# Designing a Minibinder for Molybdopterin Synthase, One Mutation at a Time

The target is the catalytic subunit of a bacterial molybdopterin synthase, an enzyme that helps build the molybdenum cofactor. The binder is a minibinder of 68 residues. Every structure and every outcome below is a computer prediction; no assay has tested any of it.

Target sequence: MFLIKSEEFDIESYKKELRLDECGGYCSFEGWVRNHNNDNQVRGLEYSAYEELAVATGEKIVAQAKELFDIEEAICIHRVGKLAIGDLAVWVGVSAKHRGATFEACQYIINTLKADVPIWKKEFYLDKETHEWVSNIESRP

Starting binder sequence: HDEDDDPNDPEIIRLRAELRALNAEMRKYGYTANEDLGIDKLTRKELIKLIKFVKGMIAKAAAEEAAQ

The predicted pose of the binder on its target:
């Protein structure tokens, strides 16, 4: 399952769906909004997505992970909209009979999402000269 | 997608190049994608839809800058 969410969500609600009686292992990844990028101070960021294609692509990624690795279930949720420092941007949860497959599938899902899913990020920085937050430091040629 | 497009089709090549150019234009407004957005994996129909979406994002970003 792959979801796009415009509001905060409760990981524990989705993690409960991954607690299967046949599963002895669980692995998750949480991507958080950091306070810096390339030595710039970050105040926050905005994610934008073409939701129809992002969900379709993300669902294919999860299905491919289930084909490639011996896992029972996986869920991935990506936030869109404006996020503050420390906010949860992305969560991946994977459950399997054995731990090894959970690590492999979790890494596969997050790496492939970053490569293939149409999501754009806009970061807001502190301008070192004006002490104002700006959005275009990384877009410099 | 259910159809495989010919990667050497001139229209597919043009659509991929257009989307890459639009993604580069997005950077002027502070937007970045992590990698190549999976452009080489998109069908003709998906490319057309995504191009329209990105053009809409650029138009909105340009209007917001003009309004300050």
């Amino acid at each position: 399952m792959f979801l796009i969410k415009s509001e905060e969500f409760d990981i524990e609600s989705y993690k409960k769906e991954l607690r299967l009686d046949e599963c002895g292992g669980y692995c998750s990844f949480e991507g958080w909004v950091r306070n810096h990028n390339n030595d710039n101070q970050v105040r926050g960021l905005e994610y934008s997505a073409y939701e129809e294609l992002a969900v379709a692509t993300g669902e294919k990624i999860v299905a491919q992970a289930k084909e490639l690795f011996d896992i029972e279930e996986a869920i991935c949720i990506h936030r869109v909209g404006k996020l503050a420092i420390g906010d949860l941007a992305v969560w991946v949860g994977v459950s399997a009979k054995h731990r090894g497959a959970t690590f492999e599938a979790c890494q596969y899902i997050i790496n492939t999402l970053k490569a293939d899913v149409p999501i754009w990020k806009k970061e807001f920085y502190l301008d070192k000269e004006t002490h104002e937050w700006v959005s275009n430091i990384e877009s410099r040629p | 997608h259910d159809e495989d497009d010919d990667p050497n089709d001139p229209e597919i090549i043009r659509l991929r190049a257009e989307l890459r150019a639009l993604n580069a234009e997005m950077r002027k407004y502070g937007y970045t994608a992590n990698e190549d957005l999976g452009i080489d994996k998109l069908t003709r129909k998906e490319l057309i839809k995504l191009i329209k979406f990105v053009k809409g994002m650029i138009a909105k970003a340009a209007a917001e800058e003009a309004a300050q």

The site on the target combines a strand edge (Glu46 to Ala49), the neighboring Tyr50 and Leu53, a stretch from Lys114 to Pro118, and a strand from Ile119 to Glu123. Trp120 offers a broad aromatic surface, Asp116 a negative charge, and Lys121 and Lys122 positive ones. The starting binder meets this site with the end of its first helix, the loop that follows, and its second helix. Each mutant is compared with the parent, the best design so far.

## L50F with M57L

Both mutations fall on the binder's second helix. In the parent, Leu50 lies against the target's Tyr50, Leu53, Pro118 and Trp120, while Met57 lies against Trp120. L50F and M57L, when placed together in the parent, are predicted to shift binding unfavorably, so the parent stays. Phe50 and Leu57 keep the same target neighbors as the old residues, so the contacts do not explain the loss, and the pair cannot be separated.

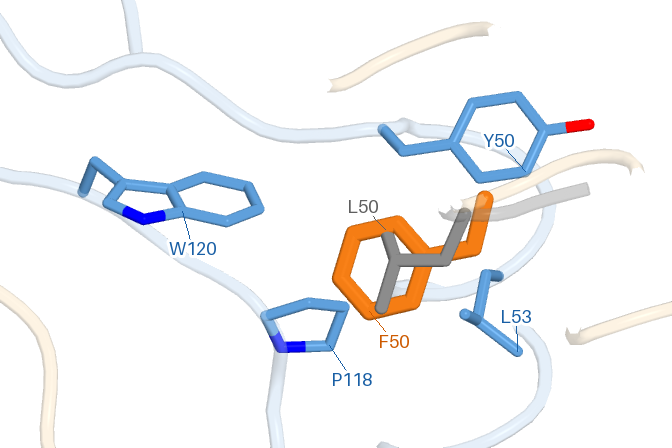
Close-up of L50F near target residues Tyr50, Leu53, Pro118 and Trp120, with the old side chain in gray, the new one in orange and the target in blue. Dashes in these pictures mark polar contacts in a single prediction; a bond that most other predictions lack is treated as absent in the text.

## T32I

Thr32 sits in the binder's loop, where its backbone hydrogen-bonds with the backbone of the target's Lys121. Our model suggests that T32I enhances recognition of the target, and the mutant becomes the new parent. Ile32 keeps that backbone bond, while binder Leu37 loses one to the target's Ala115. The listed contacts therefore do not account for the gain.

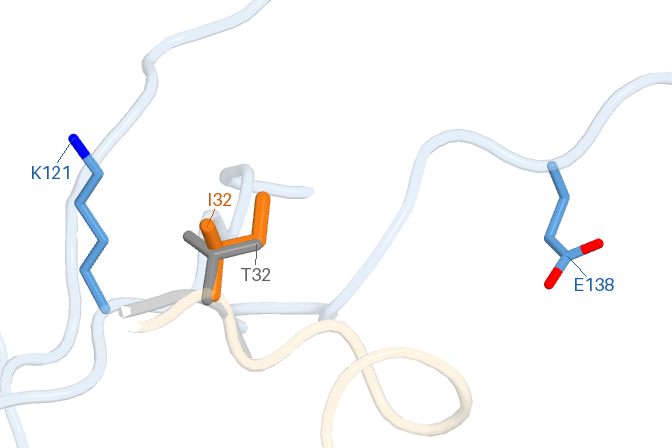
Close-up of T32I near target residues Lys121 and Glu138.

## K49A

Lys49, on the second helix, lies against the target's Tyr50 and forms a salt bridge with its Glu52. With K49A, the binder is expected to bind about as tightly as before, and the parent is kept. Ala49 still touches Tyr50 but has no charge to offer Glu52. The salt bridge probably adds little here.

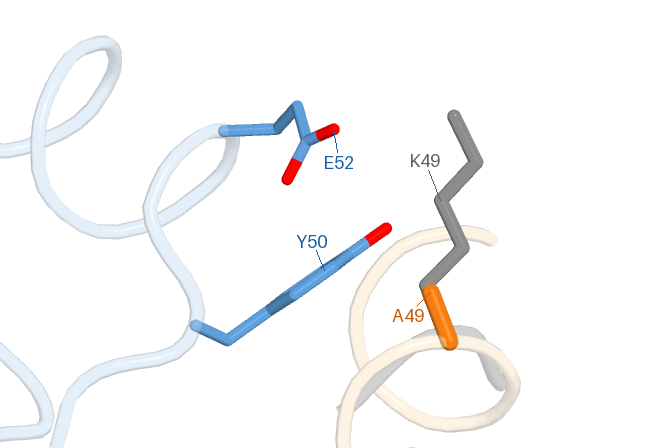
Close-up of K49A near target residues Tyr50 and Glu52.

## M57K

Met57 now touches the target's Ser48 as well as Trp120. Once M57K is introduced, the binder is predicted to bind the target much as before, and the parent is unchanged. Lys57 gives up the contact with Trp120 but forms a salt bridge with the target's Glu46 and a hydrogen bond to Ser48. These polar contacts may make up for the lost hydrophobic one.

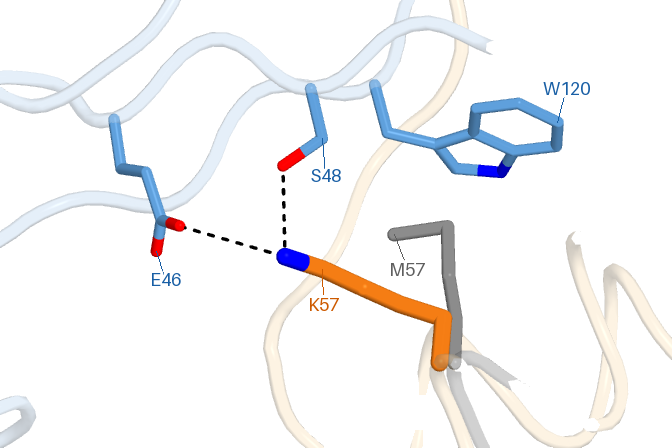
Close-up of M57K near target residues Glu46, Ser48 and Trp120.

## G30A with I32V

Two loop positions change together. Gly30 makes only faint contact with the target's Lys121, Lys122 and Glu123; Ile32 holds its backbone bond with Lys121. G30A and I32V, when placed together in the parent, are predicted to shift binding unfavorably, and the parent remains. Ala30 now meets the target's Lys122 and Ser135, Val32 keeps the backbone bond, and binder Tyr31 gains a hydrogen bond to Glu46. However, binder Asn34 loses its backbone bond with the target's Ile119, which may contribute to the loss. Neither mutation can be blamed alone.

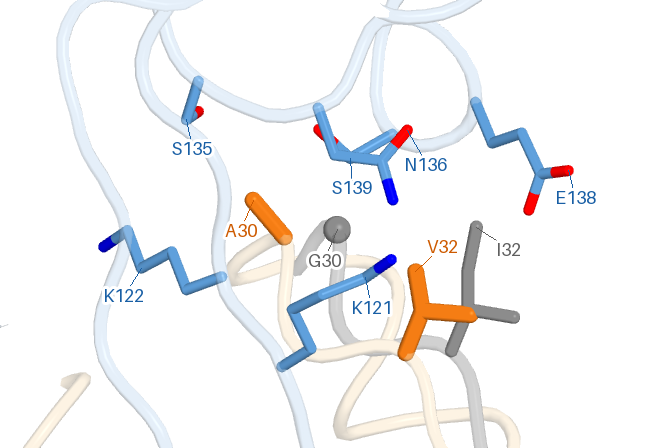
Close-up of G30A and I32V near target residues Lys121, Lys122, Ser135, Asn136, Glu138 and Ser139.

## Y31E with K49Y

Tyr31, in the loop, lies against the target's Trp120 and Lys122; Lys49 touches Tyr50 and pairs with Glu52. Our model suggests that Y31E with K49Y severely hinders recognition of the target, and the parent stays in place. Glu31 remains beside Trp120 and Lys122, and Tyr49 beside Tyr50, without the salt bridge. K49A also loses that salt bridge at no clear predicted cost, so its absence alone is an unlikely cause. Losing the aromatic ring at position 31 may matter more, though the pair leaves this open.

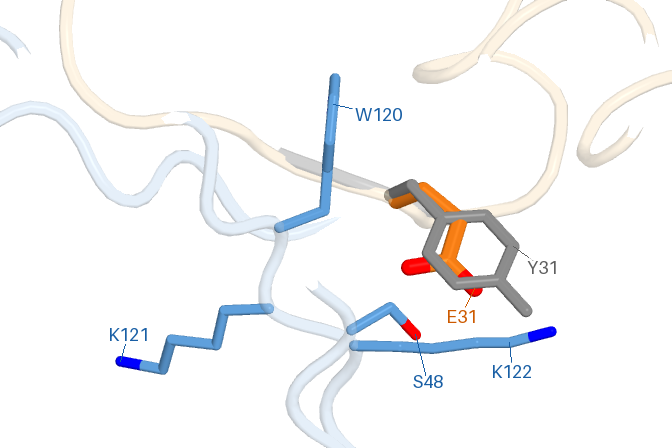
Close-up of Y31E near target residues Ser48, Trp120, Lys121 and Lys122, with the old binder laid onto the new pose.

## L42Y

Leu42, near the end of the loop, rests against the target's Leu53. With L42Y, the binder is expected to bind less tightly, and the parent is retained. Tyr42 still meets Leu53, and its side chain hydrogen-bonds to the backbone of Asp116. Binder Asn34 also gains a side-chain bond to the backbone of Leu113, but Glu35 loses contact with Ala115 and Leu50 with Trp120. The larger, more polar side chain may fit less well beside Leu53, despite its added hydrogen bond.

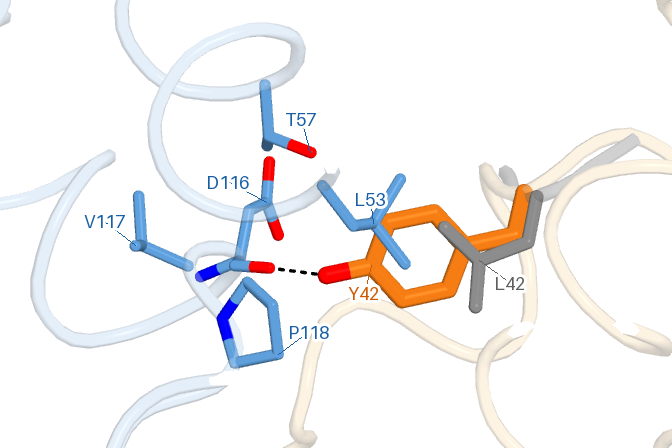
Close-up of L42Y near target residues Leu53, Thr57, Asp116, Val117 and Pro118.

## A33R

Ala33 is a small loop residue resting against the target's Trp120. Once A33R is introduced, the binder is predicted to bind the target far more loosely, and the parent does not change. Arg33 still touches Trp120, and its side chain hydrogen-bonds to the backbone of Ala115 and Val117. Meanwhile, Asn34 loses its backbone bond with the target's Ile119. The likely problem is size: a long side chain may disturb a loop that sits close to the target.

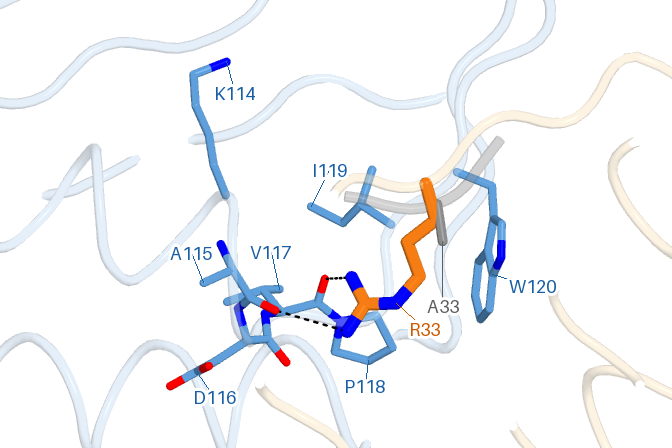
Close-up of A33R near target residues Lys114 to Trp120.

## E35G

Glu35, also in the loop, lies against the target's Ala115. E35G, when placed in the parent, is predicted to shift binding favorably, and this mutant is the next parent. Gly35 forms a backbone-to-backbone hydrogen bond with Lys114. Neighboring Asn34 gains contact with Ile119 and a side-chain bond to the backbone of Leu113, while Leu50 loses Trp120. Having no side chain, glycine may let the loop's backbone settle better against the target.

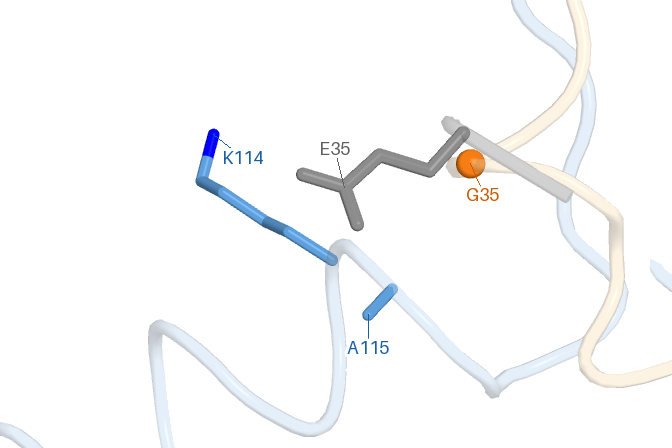
Close-up of E35G near target residues Lys114 and Ala115.

## F53H

Phe53, on the second helix, lies against the target's Ala49, Tyr50 and Trp120. Our model suggests that F53H has little effect on recognition of the target, so the parent carries on. His53 keeps Tyr50 and Trp120 but not Ala49, and Leu50 loses Pro118. Histidine is smaller and more polar, yet still aromatic, which may be why it is tolerated.

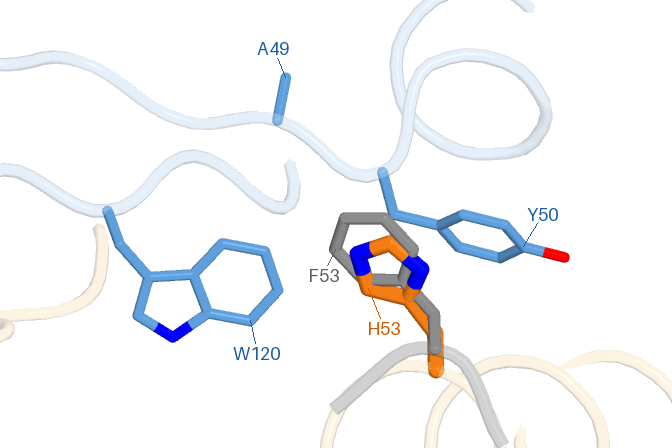
Close-up of F53H near target residues Ala49, Tyr50 and Trp120.

## F53D with M57I

Phe53 has the same three target neighbors as before, and Met57 lies against Trp120. With F53D and M57I together, the binder is expected to bind far less tightly, and the parent holds. Asp53 touches only Tyr50, and Ile57 has no lasting contact with the target. Much of the cover over Trp120 is gone, a plausible reason for the loss, but the two mutations' shares cannot be told apart.

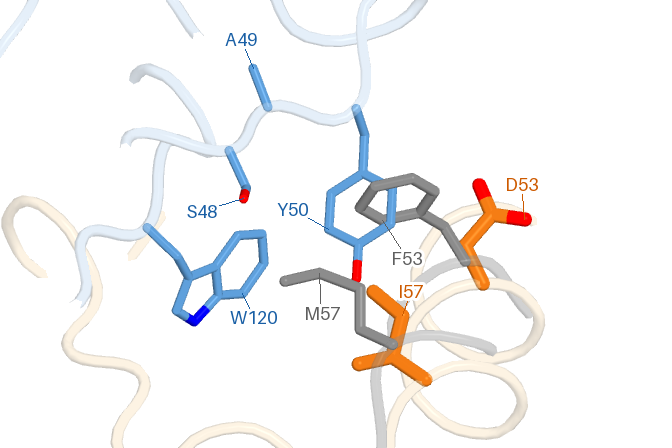
Close-up of F53D and M57I near target residues Ser48, Ala49, Tyr50 and Trp120.

## A24E

Ala24, on the first helix, has no steady contact with the target. Once A24E is introduced, the binder is predicted to bind the target about as before, and the parent is not replaced. Glu24 makes no steady contact either, so there is little for the change to gain or lose.

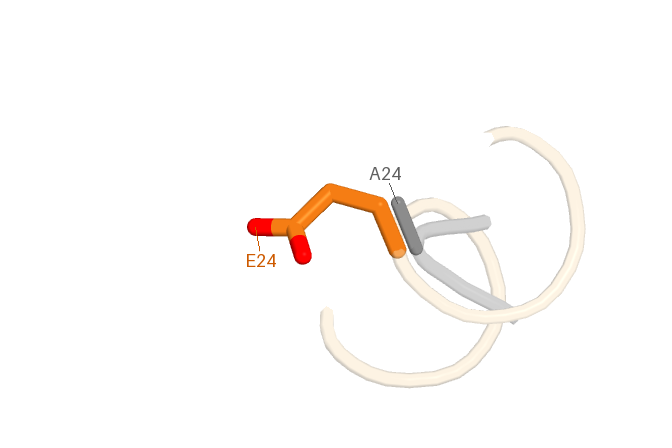
Close-up of A24E, where no target residue is close enough to be drawn.

## N34Y with V54I

Asn34, in the loop, touches the target's Lys114 and Ile119, shares a backbone bond with Ile119, and sends side-chain hydrogen bonds to the backbone of Leu113 and Val117. Val54, on the second helix, lies against Trp120. N34Y and V54I, when placed together in the parent, are predicted to shift binding favorably, and the double mutant takes over as parent. Tyr34 gives up the side-chain bonds to Leu113 and Val117, but touches Tyr47, His78, Lys114 and Ile119, hydrogen-bonds to His78, and keeps the backbone bond. Ile54 stays on Trp120. Tyrosine's larger surface is a likely contributor, though V54I may share the credit.

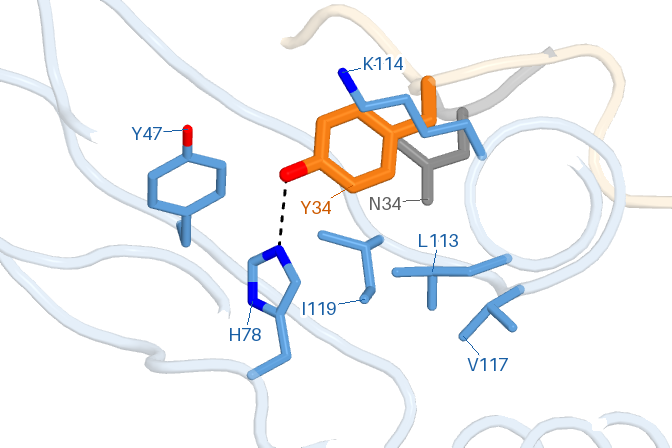
Close-up of N34Y near target residues Tyr47, His78, Leu113, Lys114, Val117 and Ile119.

## Y31F with L37E

Tyr31 lies against the target's Trp120 and Lys122, and Leu37, further along the loop, against Pro118 and Trp120. Our model suggests that Y31F with L37E hinders recognition of the target, and the parent stands. Phe31 keeps both neighbors. Glu37 leaves Pro118 and Trp120 for Ala115, and Tyr34 loses His78. Glu37 also brings a negative charge close to the target's Asp116, so repulsion may contribute.

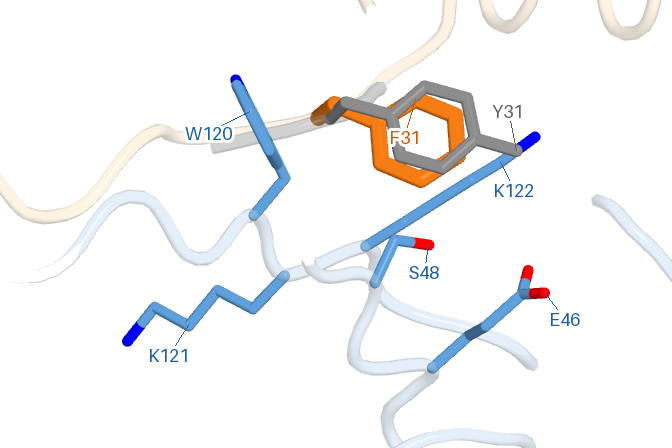
Close-up of Y31F near target residues Glu46, Ser48, Trp120, Lys121 and Lys122.

## F53H in the newer parent

Phe53 again lies against the target's Ala49, Tyr50 and Trp120, now with Tyr34 and Ile54 elsewhere in the binder. With F53H, the binder is expected to bind about as tightly as its parent, which is kept. His53 touches only Tyr50 this time. An aromatic ring at this position may be enough, even with fewer contacts.

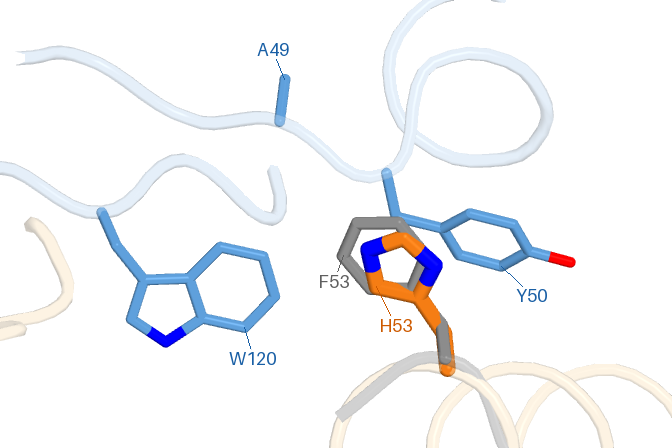
Close-up of F53H near target residues Ala49, Tyr50 and Trp120, in the parent that carries Tyr34 and Ile54.

## Y31F alone

Here Tyr31 changes by itself, starting from its contacts with the target's Trp120 and Lys122. Once Y31F is introduced, the binder is predicted to bind the target about as before, and the parent is unchanged. Phe31 keeps both contacts, so the tyrosine's hydroxyl seems dispensable. This also points to L37E as the likelier source of the loss seen when the two are combined.

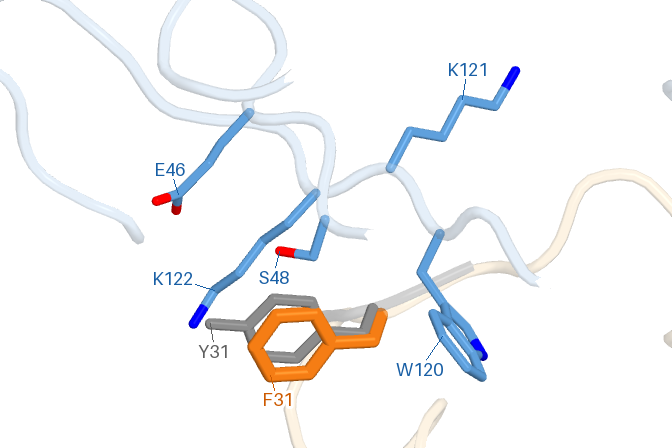
Close-up of Y31F near target residues Glu46, Ser48, Trp120, Lys121 and Lys122, as a single mutation.

## The best design

The best design carries T32I, E35G, N34Y and V54I, and is predicted to bind far better than the starting binder.

Final binder sequence: HDEDDDPNDPEIIRLRAELRALNAEMRKYGYIAYGDLGIDKLTRKELIKLIKFIKGMIAKAAAEEAAQ

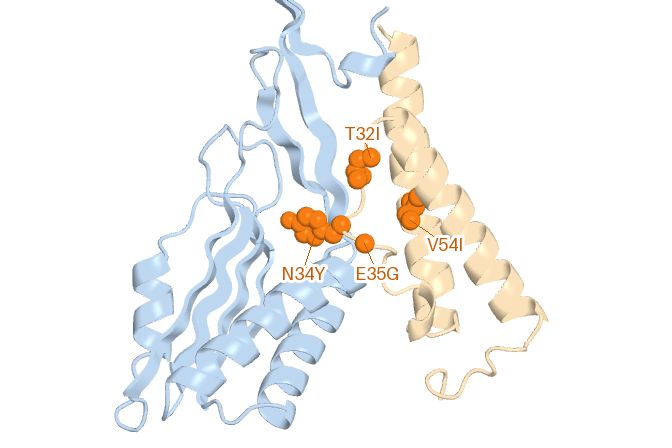
The whole final complex, with the target in pale blue, the binder in pale orange, and the side chains that differ from the start as orange spheres.

## What this target wants from a binder

The predictions favor a close-fitting loop and a second helix that together cover Trp120. At binder position 31, an aromatic residue suits Trp120 and Lys122; tyrosine and phenylalanine do about equally well, while glutamate appears only in a pair that fares badly. Position 32 favors isoleucine over threonine, and position 33 should stay small. Tyrosine at 34 is promising beside His78 and Ile119, though its gain is shared with V54I. Glycine suits 35.

Positions 37 and 42 favor leucine. A negative charge at 37 is best avoided near Asp116, whereas binder Lys41, never varied here, forms a salt bridge with that residue. On the second helix, position 53 accepts phenylalanine or histidine, while aspartate is a doubtful choice, tested only alongside M57I. Position 57 tolerates lysine, and 49 tolerates alanine. Leucine at 50 is the safer choice, since phenylalanine there was tried only alongside M57L, in a pair predicted to bind less well.

The broader lesson is that an added hydrogen bond is no guarantee: L42Y and A33R both gain some and are still predicted to bind less well. Here, the predictions favor fit first.